# A nanobody against a Rieske domain-containing protein

Our target was a Rieske domain-containing protein from a Bacteroidota bacterium: MEGSGRGKKIIIGNDLPAGISFQQGLILVKDGDTTRAFEGKCTHLGCRIKKFEGNELVCSCHGSRFDISGKAVKGPAIKPLKELIINEDLLSGQLIIHRQ

The starting nanobody, numbered sequentially along its chain, was: QVQLQESGGGLVQAGGSLRLSCAASGRIDSNHVMGWFRKAPGKEREFVAAINWNGGSTYYADSVKGRFAFSRDNAKNTVYLQMNSLKPEDTAVYYCVARHRGGPGGIKEEAYKYWGQGTQVTVSS

Folding the sequences together gives this model.
């Protein structure tokens, strides 16, 4: 049974692979030792972004594209993806993300 | 690369207080965890405290919980360890440490990539 994730913390394991990952409705970007998280909703009309091609995140609904920093690079979306705050559970090393 | 410089160590009587500082040179950002370890004579290094750079949440070893407070100052790229109610068993060289978040374990010394040179804290009875 999958958890909701709405208004709650989302726990991501401490073994995240390099590059782009799509987990629990999030977009996770690991570049070297740096990890960033974005809400996986297109800023046009809220479709889930589940596709990465040509070094761009792709919304399949209307073809919007975002770069790996979350910036919109092809419309109809104009606003960047919502970047989420990541913390660590300091004991376990697991990443914690609070979804708004 | 991150370089760490501790300061604020010294001699203090039991029951007293001391504040350690650790200035980071280089980039510290939301991907970092900072912490403190200590090495007492005849003992192995032990974890003291850690802080998420982003948001400032902390974790403390049981031996110091309630007596030590770990904080950061983003503008100065500096962290502080306020040590209150000091005991002779707190006598040690204190090391400022840093690592990236994530990975294999949060409080193990081998998880920390960057280490300061250490500052001596001596608590006399």
């Amino acid at each position: 049974m999958e958890g909701s994730g709405r208004g709650k913390k989302i726990i991501i394991g401490n073994d995240l692979p390099a590059g782009i990952s799509f987990q629990q409705g999030l977009i996770l970007v690991k570049d070297g030792d740096t990890t960033r998280a974005f809400e996986g909703k297109c800023t046009h009309l809220g479709c889930r972004i589940k596709k990465f091609e040509g070094n761009e995140l792709v919304c399949s609904c209307h073809g919007s594209r975002f770069d790996i920093s979350g910036k919109a690079v092809k419309g109809p979306a104009i606003k960047p993806l919502k970047e989420l705050i990541i913390n660590e559970d300091l004991l376990s090393g697991q990443l914690i993300i609070h979804r708004q | 690369q991150v370089q760490l410089q501790e300061s604020g160590g010294g001699l203090v009587q039991a029951g007293g207080s001391l504040r350690l500082s650790c200035a980071a040179s280089g980039r510290i950002d939301s991907n970092h965890v900072m912490g403190w370890f200590r090495k007492a004579p005849g003992k192995e290094r032990e974890f003291v405290a850690a802080i998420n750079w982003n948001g400032g949440s902390t974790y403390y070893a049981d031996s110091v919980k309630g007596r030590f407070a770990f904080s950061r100052d983003n503008a100065k790229n500096t962290v502080y360890l306020q040590m209150n109610s000091l005991k002779p068993e707190d006598t040690a060289v204190y090391y400022c440490v840093a690592r990236h978040r994530g990975g294999p374990g949060g409080i193990k010394e081998e998880a920390y990539k960057y280490w300061g040179q250490g500052t001596q804290v001596t608590v006399s009875s």

Every structure and outcome here came from computation, and none was measured in an experiment.

## CDR3 and its neighbours in CDR2

In the first round we scored the binder swap Pro104Lys, and the predicted verdict was inconsequential. This CDR3 proline had only grazed the target's Asn14 and Ser92, and lysine grazed just Asn14. With so little contact either way, there was probably little at stake. We stayed with the starting design.

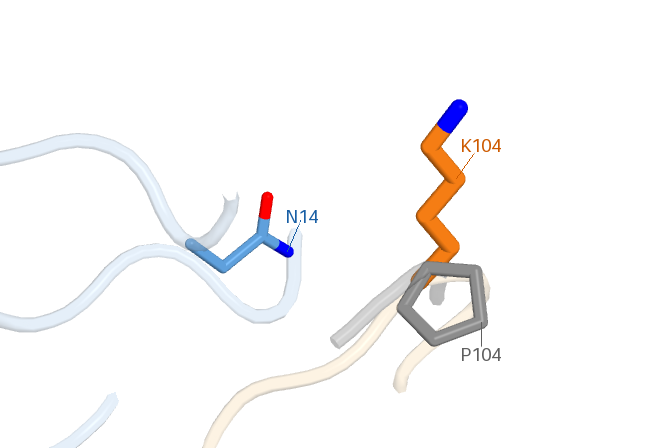
Pro104Lys beside the target's Asn14, with the old side chain gray, the new one orange and target residues blue. The close-ups each come from a single predicted structure, whose polar contacts are dashed; the text follows the consensus of the predictions, so the two can differ.

Looking at Asn54Ile + Gly106Tyr, the predicted binding verdict was strongly unfavorable. The binder's Asn54, in CDR2, had lain lightly against target residues Ile85 to Asn87, and its Gly106, in CDR3, against Glu88 and the Leu90 to Gly93 loop. The variant could not be placed reliably. A ring replacing glycine may have crowded that loop, though either swap could have been responsible.

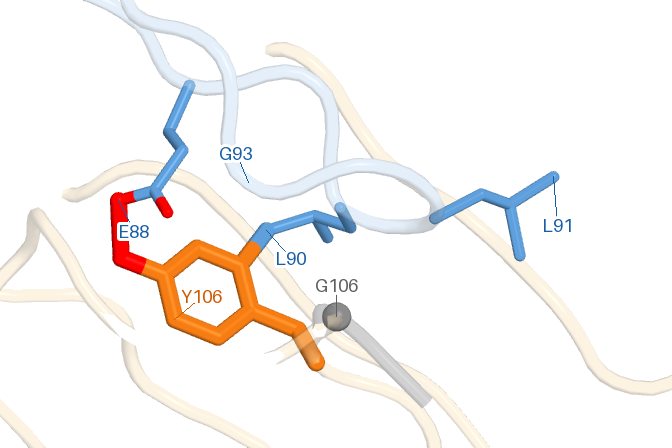
Gly106Tyr with the target's Glu88, Leu90, Leu91 and Gly93.

With Asn52Arg + Arg101Asp installed, the nanobody was predicted to be a far inferior binder. Its Asn52 had hydrogen-bonded to the backbone of the target's Glu88 and rested against Leu90. Its Arg101 had bonded to the target backbone at Thr35 and Ile86 while lying along Ile86, Glu88 and Leu95. No dependable pose emerged. Aspartate near the acidic Glu88 and a long arginine at 52 were both plausible culprits.

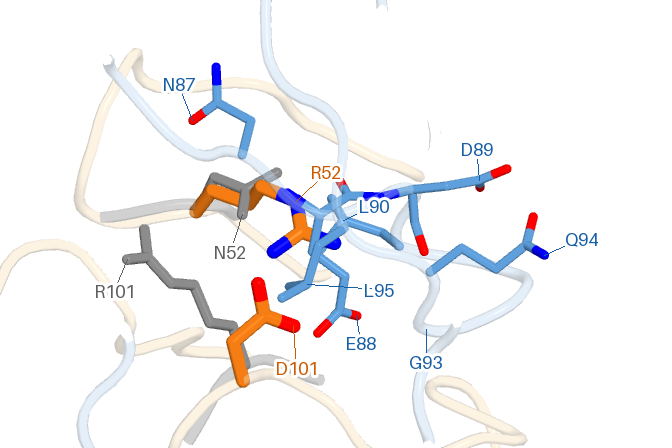
Arg101Asp + Asn52Arg laid onto the earlier pose, with the target's Asn87 to Leu90 and Gly93 to Leu95.

Next we scored Gly103Ile, and the modelled verdict was inconsequential. The backbone of this CDR3 glycine had hydrogen-bonded to the target's Asn14, whereas isoleucine only brushed that area. However, the binder's Pro104 now leaned on Asn14, and its Gly105 made a backbone bond with the target's Ser92. Losses and gains seemed to cancel, and the starting design remained the best design so far.

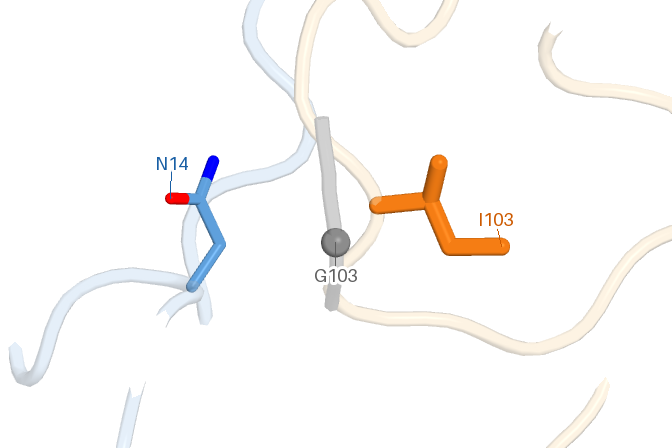
Gly103Ile beside the target's Asn14.

## Along the target's strand and the Leu90 loop

For Ile51Phe + Arg101Thr + Gly106Thr, the predicted binding verdict was neutral. Binder position 51 stayed at the fringe of the target's Leu90. Thr101 lost arginine's bonds and packing, while Thr106 met Leu90 and bonded to its backbone.

The pose also shifted. The binder's Asn31 left the target's Thr34 and Thr35 for the Ile86 backbone, and its Ala50 left Leu90, while its Ser30 and Asn54 picked up the target's Ile85 and Asn87. This looked like a different fit of similar quality, and we did not keep it.

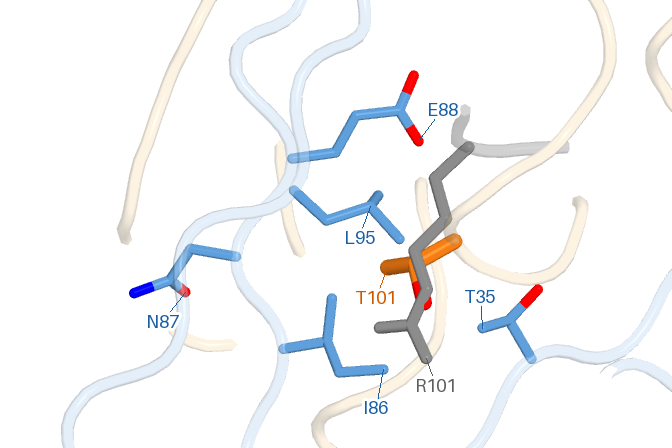
Arg101Thr with the target's Thr35, Ile86, Asn87, Glu88 and Leu95.

With Asn54Ile + Gly102Thr + Gly106Val installed, we got a much weaker predicted binder. The backbone of its Gly102 had hydrogen-bonded to the target's Glu88, while positions 54 and 106 had made only glancing contact. The variant's placement was uncertain. Branched residues restrict a backbone far more than glycine does, so CDR3 may have lost its shape, but we could not single out one swap.

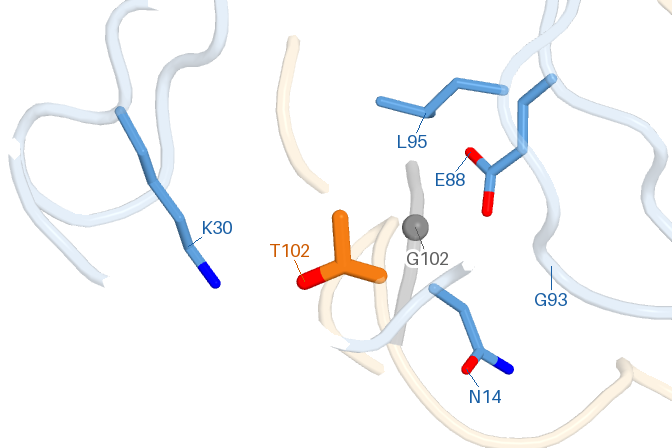
Gly102Thr with the target's Asn14, Lys30, Glu88, Gly93 and Leu95.

We then scored Asn31Ile + Gly103Leu, and the computed verdict was detrimental. In CDR1, Asn31 had sat against the target's Thr34 and bonded to the Thr35 backbone; in CDR3, Gly103 had bonded to the target's Asn14. Again there was no trustworthy pose. Since position 103 had tolerated isoleucine, suspicion leaned toward the loss of the polar side chain at 31.

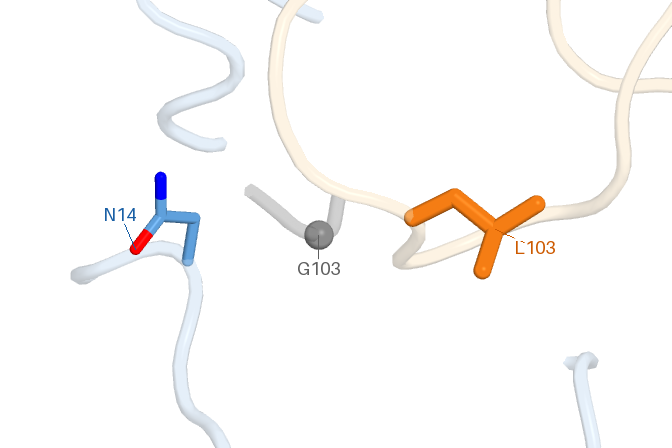
Gly103Leu laid onto the earlier pose, beside the target's Asn14.

Looking at Gly106Val alone, the predicted verdict was unfavorable. The binder's glycine had skimmed the target's Leu90 to Gly93 loop, and with valine the complex could no longer be modelled with confidence. So a residue with little contact could still matter. Perhaps this pose needed glycine's small size or flexibility; threonine had been tolerated here only with other swaps and a shifted pose.

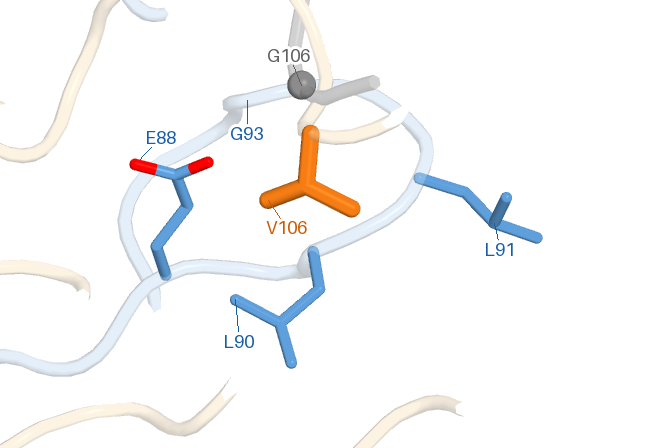
Gly106Val with the target's Glu88, Leu90, Leu91 and Gly93.

With Thr58Leu + Arg101Leu + Pro104Lys installed, the nanobody was predicted to be a superior binder. Leu101 gave up arginine's hydrogen bonds but kept contact with the target's Ile86 and Leu95, a natural hydrophobic match. Binder positions 58 and 104 remained peripheral. Elsewhere, the binder's Asn31 settled against the target's Thr35, and its Lys113 formed a salt bridge with Asp33. Leu101 offered a tempting explanation, but it was not tested alone. All three swaps went forward in the best design so far.

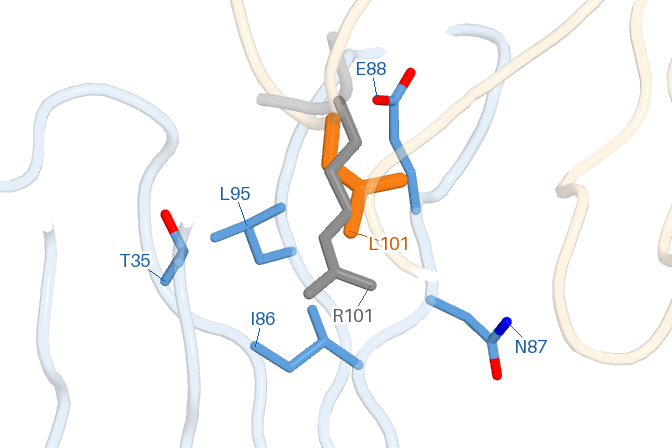
Arg101Leu with the target's Thr35, Ile86, Asn87, Glu88 and Leu95.

On that background we scored Asn52Leu, and the predicted verdict was beneficial. Asparagine had touched the target's Asn87, Glu88 and Leu90 and bonded to the Glu88 backbone; leucine kept only Asn87. But notice its CDR2 neighbours. Ser57 took over the bond to Glu88 and the contact with Leu90, and Asn54 traded a bond to the target's Asn87 for one to the Ile86 backbone. Leucine apparently let the loop settle more favorably, and we kept it.

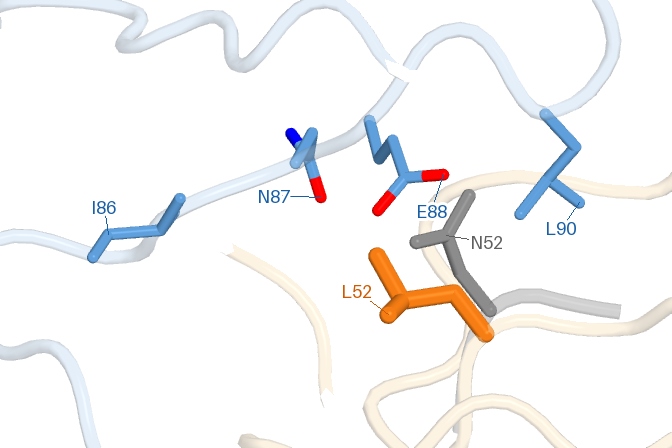
Asn52Leu with the target's Ile86, Asn87, Glu88 and Leu90.

## CDR1, CDR3 and the target's acidic residues

For Gly102Asp, the modelled binding verdict was unfavorable. The binder's glycine had by now been only loosely near the target's Asn14, Glu88 and Leu95, and aspartate just grazed Asp15. The binder's Leu101 gained contact with Glu88, yet the design lost ground. A negative charge near Asp15 and Glu88 may have been repelled, or the loop may simply have needed glycine.

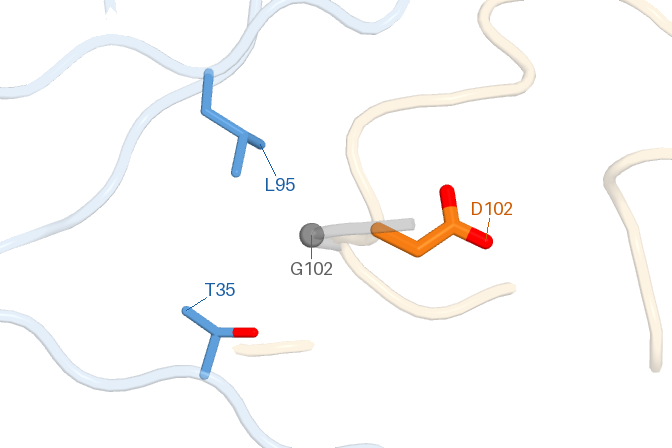
Gly102Asp with the target's Thr35 and Leu95.

With Asn31His + His100Ile + Gly105Tyr installed, we had an inferior predicted binder. His31 kept the bond to the target's Thr35 backbone and the contact with Thr34, but no longer nestled against Thr35. Ile100 still met the target's Asp33, now offering a nonpolar group to a charge. Tyr105 and the binder's Gly106 gained backbone bonds to the target's Ser92 and Leu91. Those extra bonds were evidently not enough, and the contacts did not clearly explain the loss.

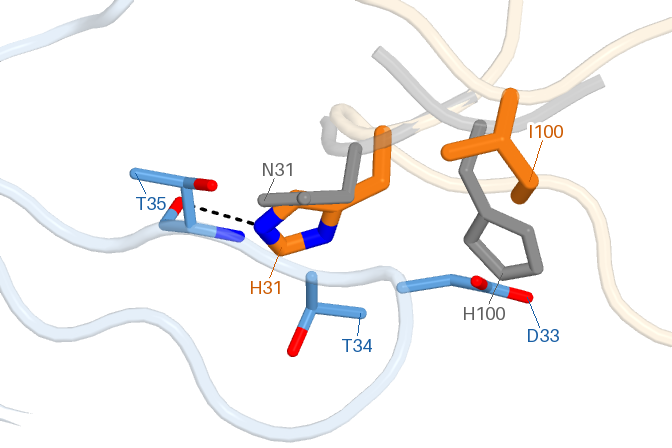
Asn31His + His100Ile with the target's Asp33, Thr34 and Thr35.

We scored Asn31Tyr + Gly106Thr, and the predicted verdict was severely detrimental. Tyr31 abandoned the target's Thr34 and Thr35, reaching instead to Arg36 and hydrogen-bonding to Glu83. Thr106 pressed against the target's Leu90, which glycine had only skimmed. The new contacts probably could not replace the CDR1 anchor, although threonine may have shared the blame.

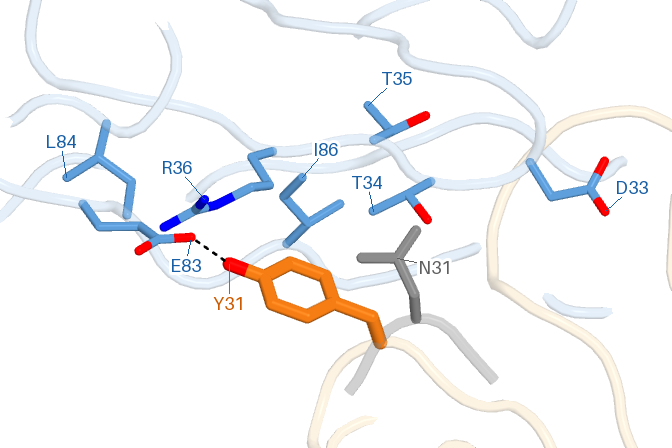
Asn31Tyr with the target's Asp33 to Arg36, Glu83, Leu84 and Ile86.

## CDR2 and CDR3 around the target's Glu88

Looking at Leu52Tyr, the predicted binding verdict was strongly unfavorable. Tyrosine left the target's Asn87 to bond with Glu88 and lie against Leu90, and the binder's Leu101, Gly106 and Ile107 gained contacts with those same residues. Meanwhile, the binder's Val33 and Ser57 both lost Leu90, and Ser57 lost its bond to the Glu88 backbone. The large ring seemed to have displaced neighbours that did the job better.

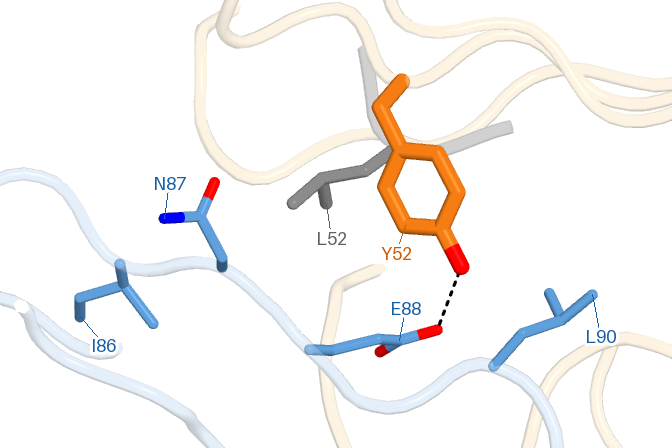
Leu52Tyr with the target's Ile86, Asn87, Glu88 and Leu90.

With Ile51Leu + Gly103Ile installed, the nanobody was predicted to be a superior binder. Neither residue gripped the target: Leu51 remained at the edge of Leu90, and Ile103 brushed Asn14, Gly93 and now Asp15, Glu88 and Ser92. However, the backbones of the binder's Gly102 and Lys104 gained bonds to the target's Asp15, and Lys104 settled against Asn14.

Gly103Ile had been neutral in the starting design, so its value may have depended on the intervening swaps, or Leu51 may have contributed. Both joined the best design so far.

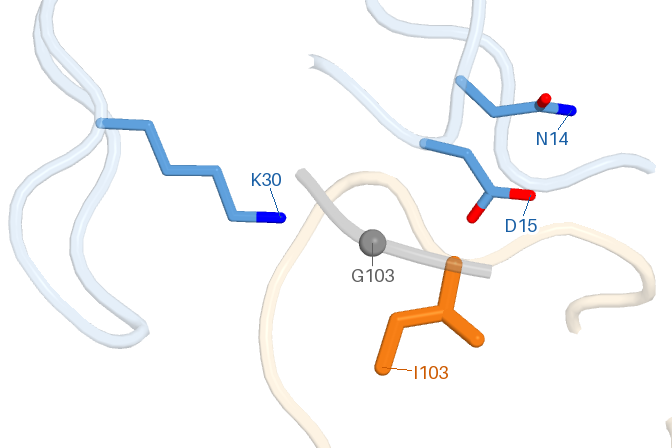
Gly103Ile with the target's Asn14, Asp15 and Lys30.

Then we scored Asn31Ile + Val33Ile + Leu101Tyr, and the computed verdict was heavily detrimental. These binder positions had held, respectively, the target's Thr34 and Thr35, its Leu90, and its Ile86 and Leu95. The variant found no convincing placement. Removing a side-chain hydrogen bond while enlarging two packing residues may have disturbed too much at once.

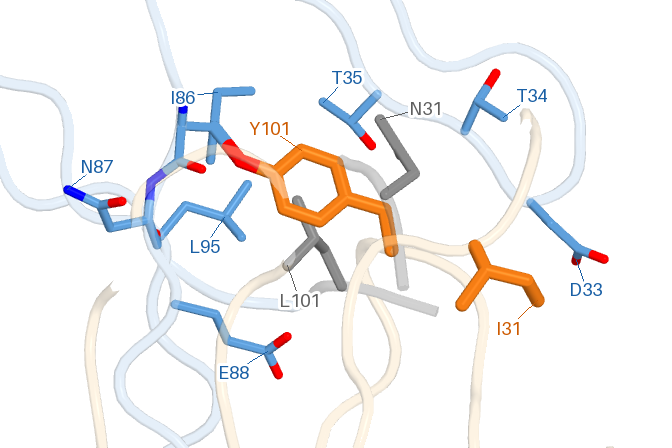
Leu101Tyr + Asn31Ile with the target's Asp33 to Thr35, Ile86 to Glu88 and Leu95.

For Leu52Asn, a return to the original residue, the predicted verdict was strongly unfavorable. Asparagine kept the contact with the target's Asn87 and regained its bond to the Glu88 backbone. Over in CDR3, though, the binder's Gly105 and Gly106 lost the backbone bonds they had by then formed with the target's Ser92 and Leu91. This suggested that position 52 influenced how the whole nanobody sat.

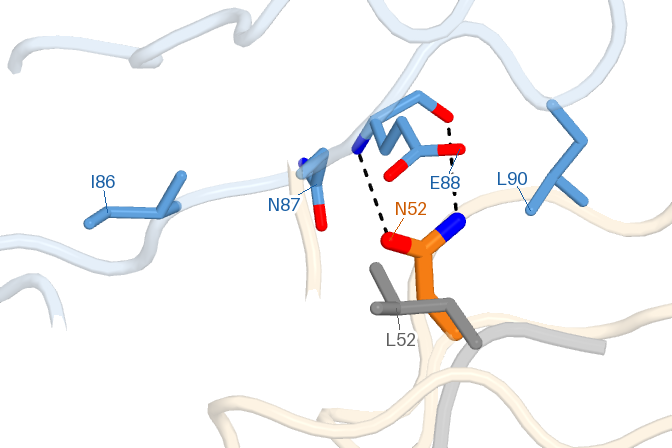
Leu52Asn with the target's Ile86, Asn87, Glu88 and Leu90.

With Asn31Leu + Gly106Ile + Lys113Arg installed, we got a far inferior predicted binder. The binder's Asn31 had bonded to the target's Thr35, its Gly106 to Leu91, and its Lys113 had paired with Asp33. No reliable pose remained. Arginine preserved the charge, so the nonpolar residues at 31 and 106 were likelier causes, though this round could not separate them.

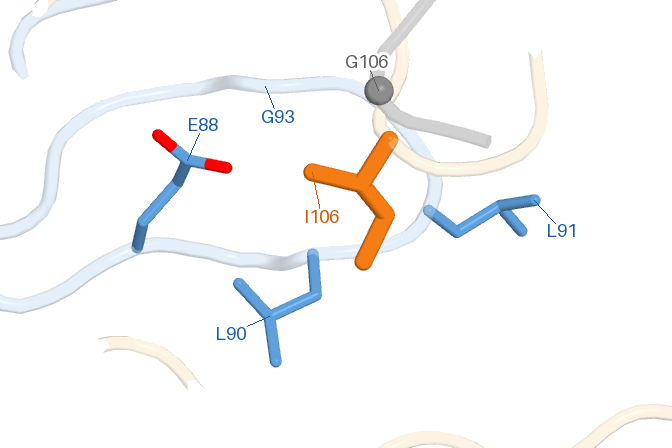
Gly106Ile laid onto the earlier pose, with the target's Glu88, Leu90, Leu91 and Gly93.

## What the target wanted from a binder

The best design overall carried Ile51Leu + Asn52Leu + Thr58Leu + Arg101Leu + Gly103Ile + Pro104Lys. It was predicted to bind far better than the start, with a confidently modelled interface.

Its sequence was: QVQLQESGGGLVQAGGSLRLSCAASGRIDSNHVMGWFRKAPGKEREFVAALLWNGGSLYYADSVKGRFAFSRDNAKNTVYLQMNSLKPEDTAVYYCVARHLGIKGGIKEEAYKYWGQGTQVTVSS

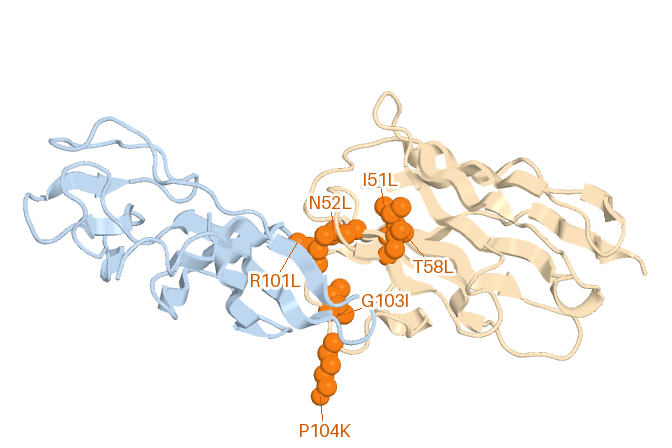
The final complex, with the target pale blue, the binder pale orange and side chains that differ from the start as orange spheres.

The predictions favored hydrophobic cover for the target's Leu90 and Leu91, supplied by the binder's Val33, Ala50, Tyr59 and Ile107, with Leu101 against the target's Ile86 and Leu95. At binder position 52, leucine beat both asparagine and tyrosine, apparently by leaving Ser57 to bond with the target's Asn87 and Glu88.

Around those patches, the favored design was polar. Its Arg99 and Lys113 paired with the target's Glu88 and Asp33, its His100 lay against Asp33, and its Asn31 held Thr34 and Thr35. Its CDR3 backbone, at Gly102, Lys104, Gly105 and Gly106, bonded to the target's Asp15, Glu88, Ser92 and Leu91.

The predictions argued against acidic residues at binder positions 101 and 102, long or aromatic side chains at 52, and giving up glycine at 102 or 106. Every variant lacking Asn31 also fared worse, although that residue was never changed alone. Above all, they favored compact side chains that left their neighbours' contacts intact, even over ones that made a new hydrogen bond of their own.